Biochemist: The target is the plasmid stabilization system protein from Leptonema illini.

Target sequence: MRKVTVDPAAIQDIAEASRFYNRERQGLGKIFREFVQTALRQVAKQPDLYAYIAKPYRGYFMDRYPFTVYYRETEDGIHILAVLHQRRHPDYWKERLKDNAE

Starting binder: MDYEEILKNQDGIIDLIFEGYDILEAISDDEEAAKEALESFAKDVLRKAGYSEEDVERFAKAIGNSPENFALALLLLQQ

In silico complex, binder last:
């Protein structure tokens, strides 16, 4: 049984992206969140399926939205670190690794 | 809904987070109502997680006026 934990920063990533999409078009933020929710469920189901970006962290590249879910396996599950736009500079999420050194 | 059972399942935390976002958007035109709904939802979740009434009130008041604060309340359940 896998335990899922979501980093506070990842929760805020989703909120920020949702607000961005709502400003682009009313209702689009909810559609975006539905895709993210599905992505998180998929990562939790098959955490080994997606490639390492920087061990021990893996990346799930979303298809319909240019976002990547950054996560790692933990002793009893997974930890979701970030949900960030793919054009974001890689150093941005790596900075979170310093803050989340367990 | 049985939040205690949901919180024990891996997908349950994910679903609660996204339910919280949806609650905020459903009340979107009345900021005061949205804050009250978010606070009430946070209290319900914290009670189901077993926090005392004093802690429920303190945490919900500190947390419950934005999606970010709501998400932090859910993170307390992961501790």

Structural biologist: Every structure and every effect on binding described here comes from computation rather than measurement.

Biochemist: What does N9K do in the binder?

Structural biologist: It ranks about the same, so the start remains the baseline. The starting design has no reliable placement on the target, and the lysine in this loop finds no consistent partner.

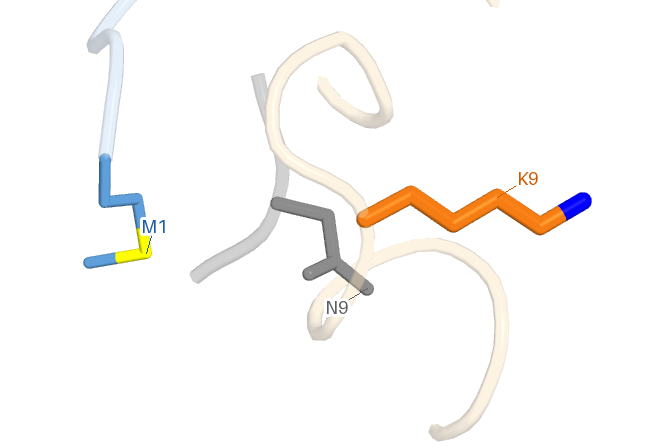
N9K near target M1, with the old side chain in gray, the new one in orange and target residues in blue. The close-ups each come from a single predicted structure, whose polar contacts are dashed; only those that persist from model to model count as bonds in the text.

Biochemist: And Q78S, in the loop at the binder's far end?

Structural biologist: The ranking holds, and Q78 stays. The docking is uncertain with either side chain, so there are no contacts to interpret.

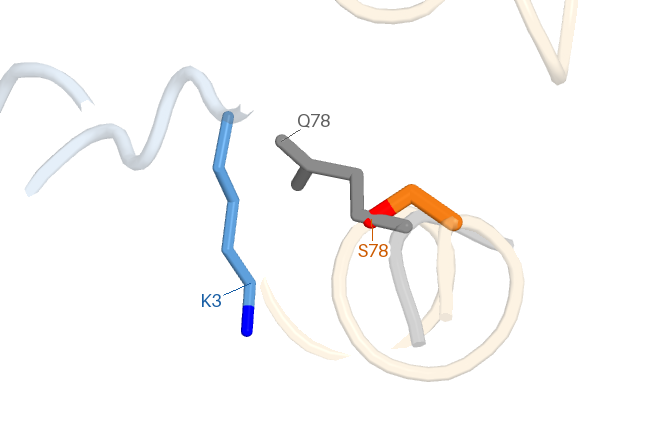
Q78S near target K3, with the old binder laid onto the new pose.

Biochemist: What about Q10D together with K48A?

Structural biologist: That pair ranks higher and becomes the baseline. Loop residue D10 now lies against target M1, R2 and K3, and its backbone hydrogen-bonds to the backbone of target V4. An acid plausibly suits that basic stretch. A48, in helix 3, makes no lasting contact, but it could act indirectly, so neither mutation can take the credit alone.

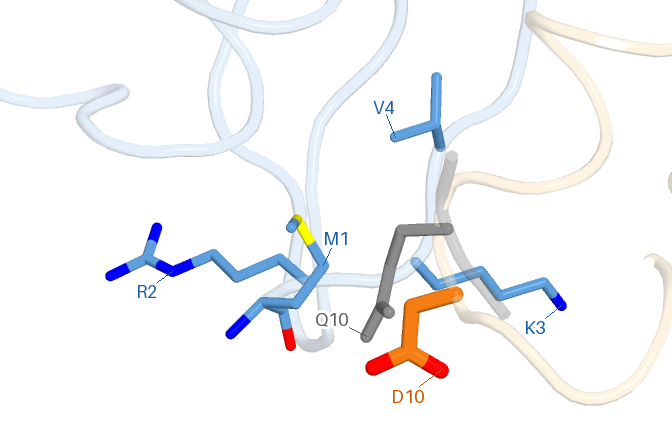
Q10D with target M1, R2, K3 and V4.

Biochemist: How does F18V in helix 2 fare?

Structural biologist: It ranks far lower. The binder's F18 rests against target I14, R33, V36, Q37 and L40, and with valine the pose becomes unreliable. Valine is hydrophobic too, but probably too short to fill that patch, and it is less comfortable in a helix.

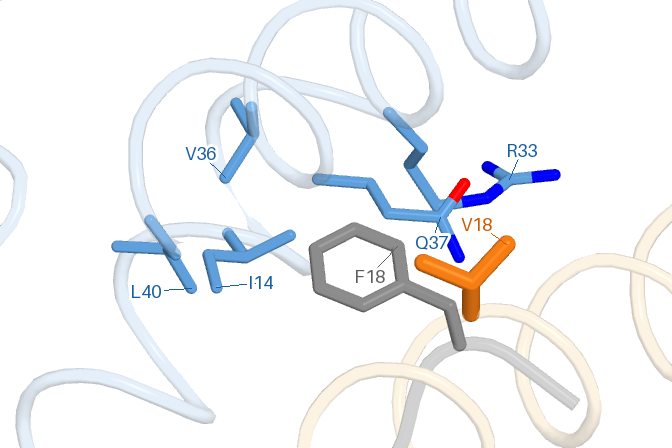
F18V with target I14, R33, V36, Q37 and L40.

Biochemist: Back at position 78, what happens with Q78G?

Structural biologist: Essentially no change in rank, so Q78 remains. Glutamine touches target T5 and V6 and hydrogen-bonds to the V6 backbone, whereas glycine uses its own backbone to bond to target K3. The binder also loses its D10 bond to target V4 and its I17 contact with target I11. This edge apparently tolerates some rearrangement.

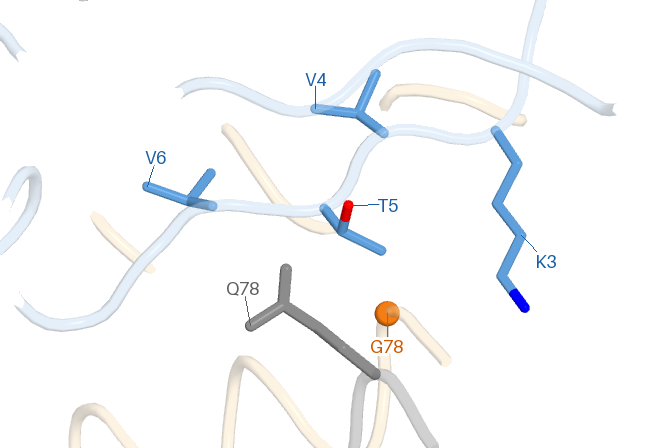
Q78G with target K3, V4, T5 and V6.

Biochemist: What comes of Y21L and E25D, both in helix 2?

Structural biologist: They rank higher, and both join the baseline. Leucine keeps tyrosine's contacts with target I11, I14, A15 and R33, while giving up a hydrogen bond to the I11 backbone. Aspartate keeps glutamate's hydrogen bond to target N22 and salt bridge to R33, and also nestles against R33. Smaller side chains may fit more snugly, though this round cannot separate their effects.

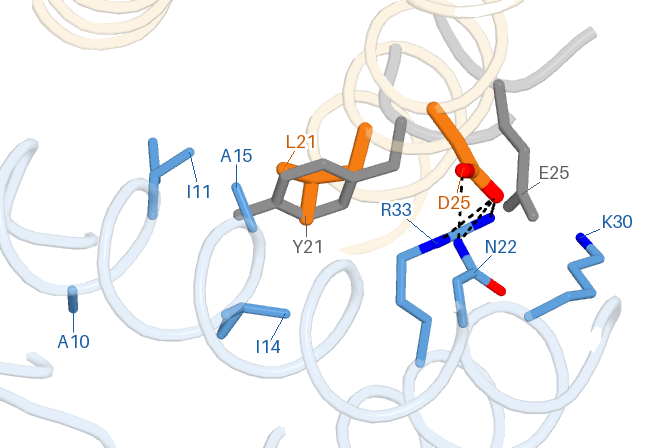
Y21L and E25D with target I11, I14, A15, N22, K30 and R33.

Biochemist: And L21F with E68I?

Structural biologist: The design ranks level with the baseline, and neither is kept. F21 covers the same target residues as leucine, so there seems to be room for a ring. In helix 5, isoleucine only grazes target Q12, as glutamate does. The binder's D25 loses its bond to target N22 and its packing on R33, with no evident net cost.

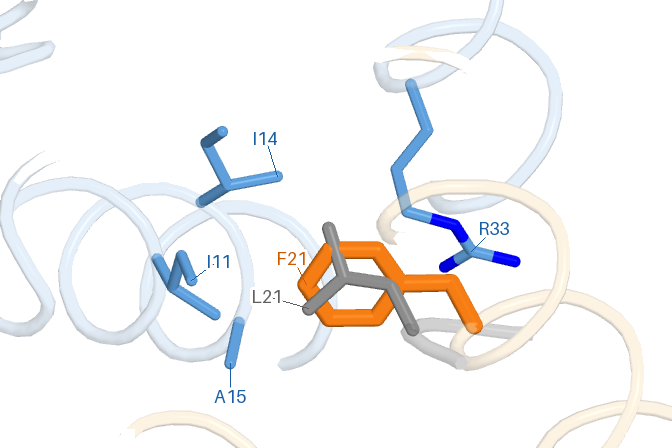
L21F with target I11, I14, A15 and R33.

Biochemist: What is the result of I17Y with F18D?

Structural biologist: A far lower ranking, with no dependable pose. In the baseline, the binder's I17 sits on target V6 and I11, and F18 fills the neighboring patch. Putting a charge where that ring sits is a likely culprit, given F18V, but the bulkier tyrosine may contribute.

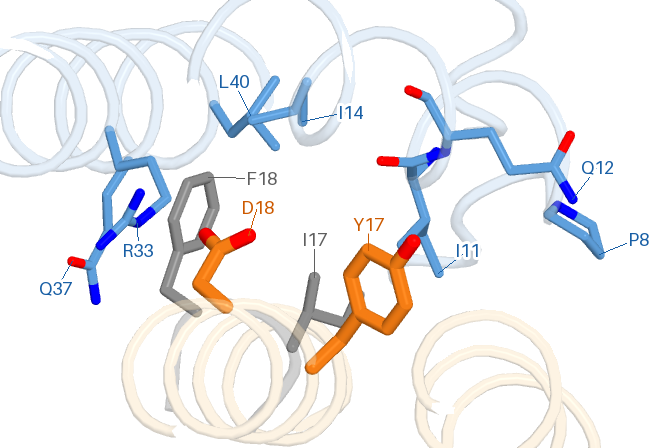
F18D and I17Y laid onto the earlier design's pose, with target I11, I14, R33, Q37 and L40.

Biochemist: What about L74I in helix 5?

Structural biologist: It neither rises nor falls appreciably, so L74 stays. Leucine has no consistent target contact in this baseline. Isoleucine reaches target I11, as does the binder's F70 now, but those added contacts do not improve predicted binding.

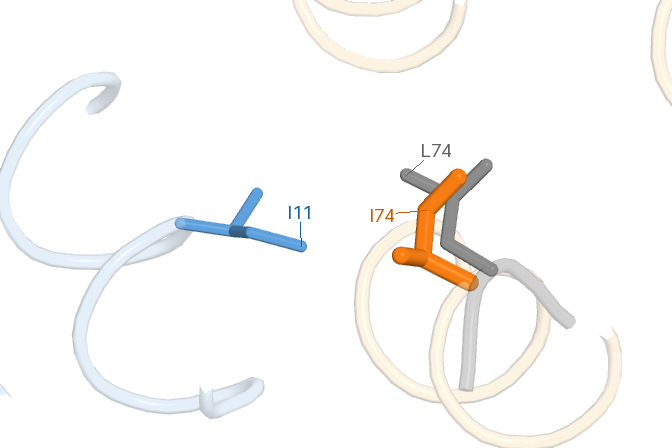
L74I with target I11.

Biochemist: How does I14W in the binder's helix 2 compare?

Structural biologist: It ranks far lower. Isoleucine fits against target V4, L40 and R41. Tryptophan keeps V4 and L40, leaves R41, and reaches target V6 and I80. Meanwhile, the binder's D10, I13 and I17 lose contact with target R2, V4 and V6, respectively. The large ring seems to pry its neighbors away.

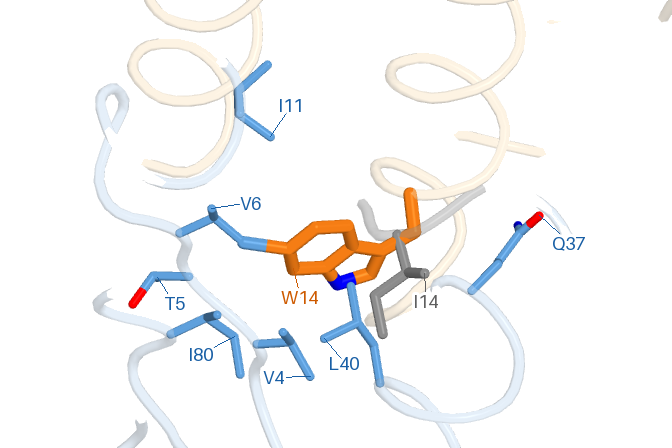
I14W with target V4, V6, L40 and I80.

Biochemist: And D10S combined with I17F?

Structural biologist: This one ranks lower. Where D10 rests on target R2, serine only brushes M1, R2 and V4. F17 keeps target V6 and I11 and adds target I14. Around them, the binder's I13 leaves target V4, L75 moves from target P8 to T5, D11 meets target R41, and Q78 bonds to the V4 backbone. The reshuffling suggests a poorer fit, from either mutation or both.

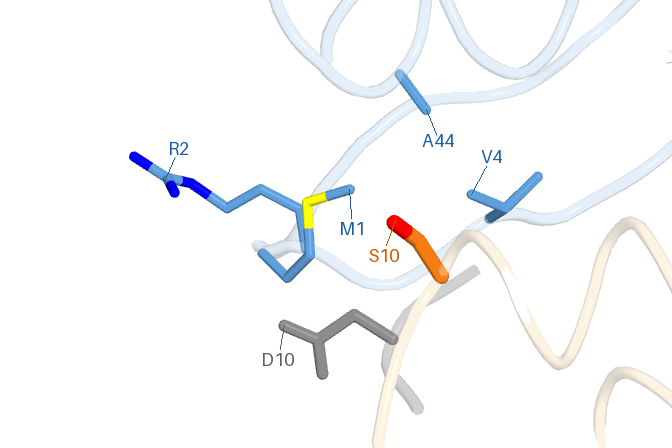
D10S with target M1, R2, V4 and A44.

Biochemist: What do D10H and F18R do?

Structural biologist: They rank lower, and the binder shifts position. Neither new residue holds a stable contact, so D10's hold on target R2 and the F18 packing are gone. So are the salt bridge from binder D22 to target K30 and the contact between binder A71 and target P8. Arginine seems ill suited to a largely hydrophobic patch flanked by target R33, although histidine may share the blame.

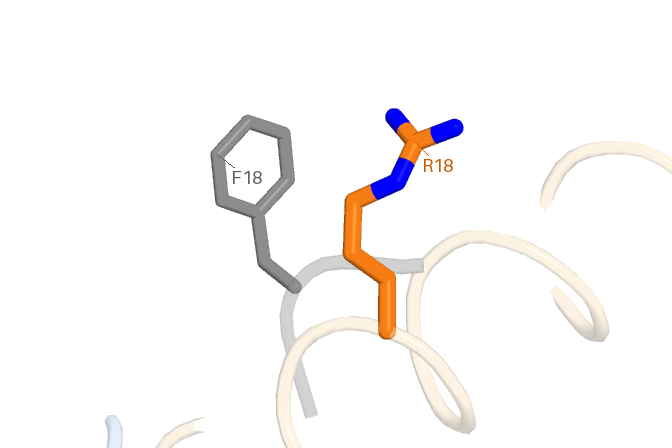
F18R, with the old binder laid onto the new pose and no target residue close enough to draw.

Biochemist: What about the binder mutations I14Q and E68L?

Structural biologist: Together they rank about even, and the baseline stands. Q14 keeps the contact with target L40 and hydrogen-bonds to the target Q37 backbone, but lets go of V4 and R41. L68 settles on target P8 instead of skimming Q12. The binder's D11 gains a salt bridge to target R41, while D10 and I13 lose target R2 and V4. Gains may offset losses, but position 14 seems to accept a slim polar residue more readily than a bulky ring.

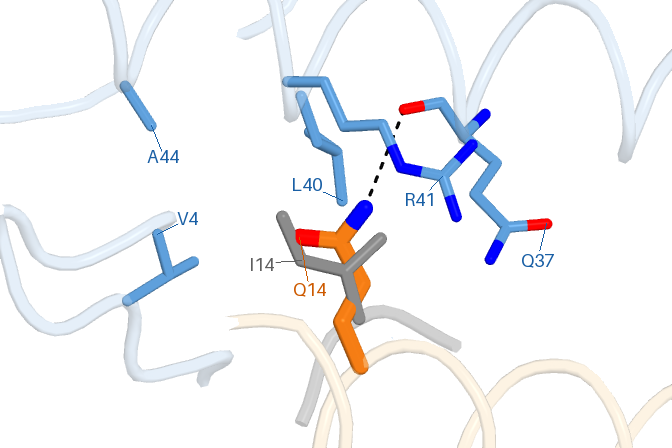
I14Q with target V4, Q37, L40, R41 and A44.

Biochemist: And D10W with L21S?

Structural biologist: The ranking drops steeply, and the pose is no longer trustworthy. Serine is probably too small and polar to replace leucine against target I11, I14, A15 and R33. Tryptophan also removes the acid beside target R2, so the cause cannot be pinned on one site.

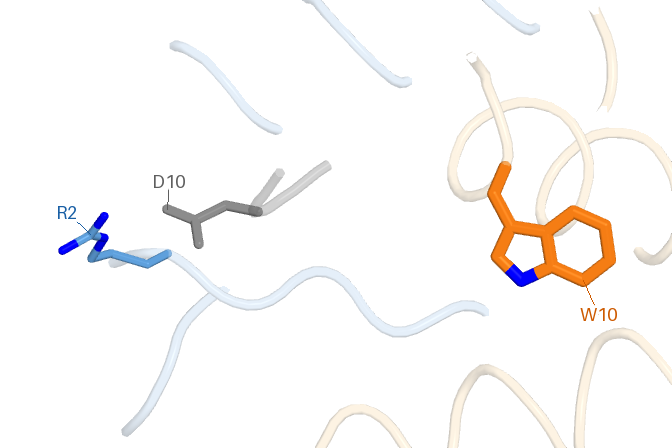
D10W laid onto the earlier design's pose, with target R2.

Biochemist: How does D25Y fare?

Structural biologist: Its rank is roughly unchanged, and D25 stays. Tyrosine gives up the bond to target N22 and the salt bridge to R33. Instead it lies along target A15, S18, R19 and R33, hydrogen-bonding to R19 and the A15 backbone, while binder D10 picks up target K3. This looks like an even trade, so a charge at position 25 appears optional.

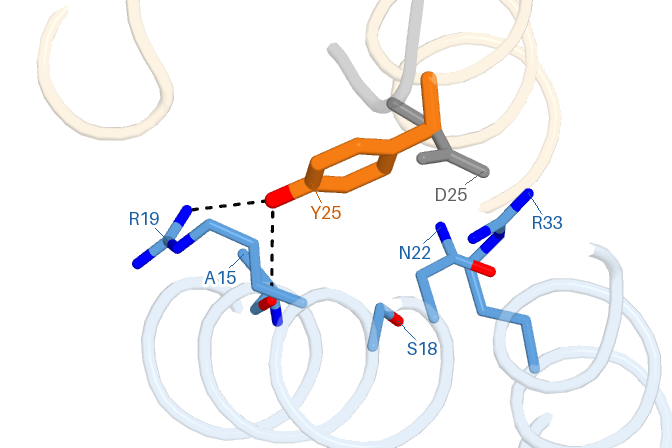
D25Y with target A15, S18, R19, N22 and R33.

Biochemist: What happens with L21M and A71T?

Structural biologist: They rank alongside the baseline and are not carried forward. Methionine keeps target I11, I14 and R33 but not A15, consistent with position 21 accepting various sizable hydrophobic residues. In helix 5, alanine touches target P8, and threonine extends that to I11 without a net benefit for the pair.

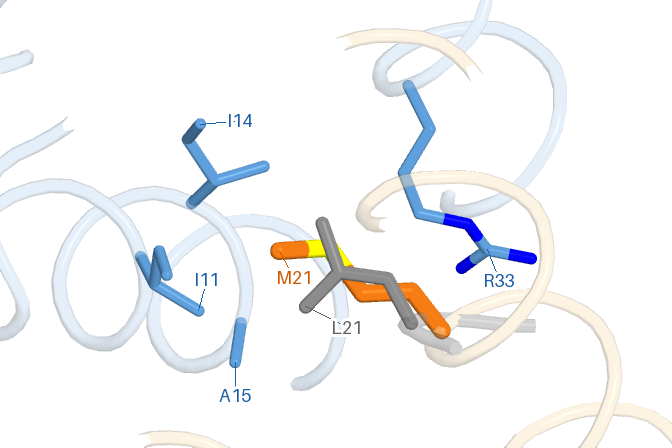
L21M with target I11, I14, A15 and R33.

Biochemist: And D10Y with D25E?

Structural biologist: No real difference in rank, so both aspartates remain. Y10 still rests on target R2 and also reaches V4 and A44. E25 preserves aspartate's contacts with target N22 and R33. Position 10 therefore does not seem to require an acid, or to exclude a ring.

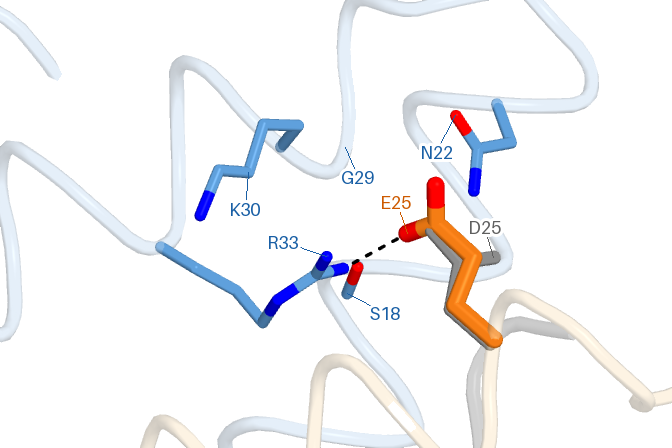
D25E with target S18, N22, K30 and R33.

Biochemist: What does A71P do?

Structural biologist: It ranks far higher and becomes the baseline. Alanine touches only target P8, whereas proline fits against P8, I11 and Q12, and the binder's F70 also meets I11. Reaching I11 is probably not the whole explanation, since the A71T and L74I designs do so without gaining. Proline often disrupts helices, but here its ring may fit the surface closely and restrain the local backbone.

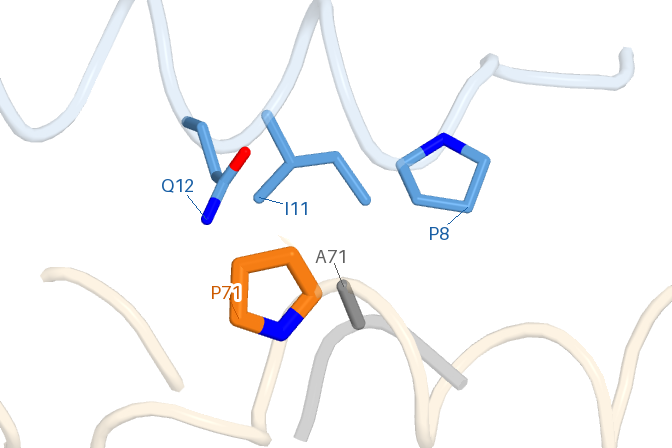
A71P with target P8, I11 and Q12.

Biochemist: Which design is best overall?

Structural biologist: The one carrying Q10D, Y21L, E25D, K48A and A71P. It ranks far higher than the start and has a confidently predicted interface.

Final binder: MDYEEILKNDDGIIDLIFEGLDILDAISDDEEAAKEALESFAKDVLRAAGYSEEDVERFAKAIGNSPENFPLALLLLQQ

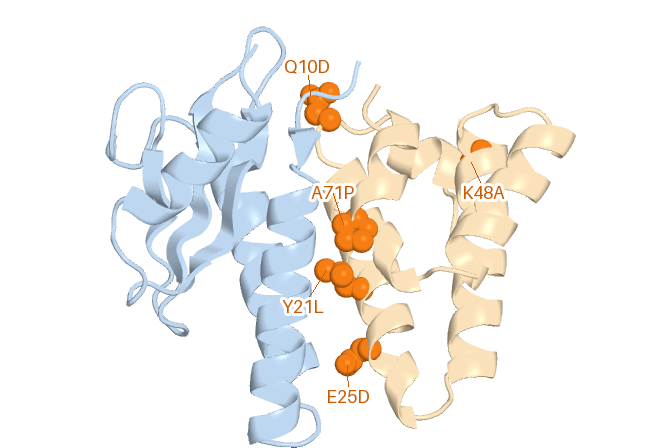
The final complex, with the target in pale blue, the binder in pale orange and the side chains that differ from the start as orange spheres.

Biochemist: So what does this target want from a binder?

Structural biologist: The predictions favor a hydrophobic face on helix 2. Binder F18 covers target I14, V36 and L40 along with R33 and Q37. Binder I13, I14 and I17 together cover target V4, V6, I11, L40 and R41, and position 21 suits leucine or another sizable hydrophobic residue against target I14, A15 and R33.

Acids line that face in the model: binder D15 pairs with target R41, D22 with K30 and R33, and D25 with R33, although tyrosine also serves at 25. On helix 5, proline is favored at 71, joining F70, L74 and L75 over target P8 and I11. At the edge, binder D10 and Q78 hydrogen-bond to the backbone of target V4 and V6.

The predictions argue most clearly against shrinking F18 or putting tryptophan at binder position 14. A charge at 18 and a small polar residue at 21 also look risky, as do rings at 17, though these appear only in paired mutations. Extra contacts alone often change nothing, so the predictions favor side chains that fill their site without displacing their neighbors.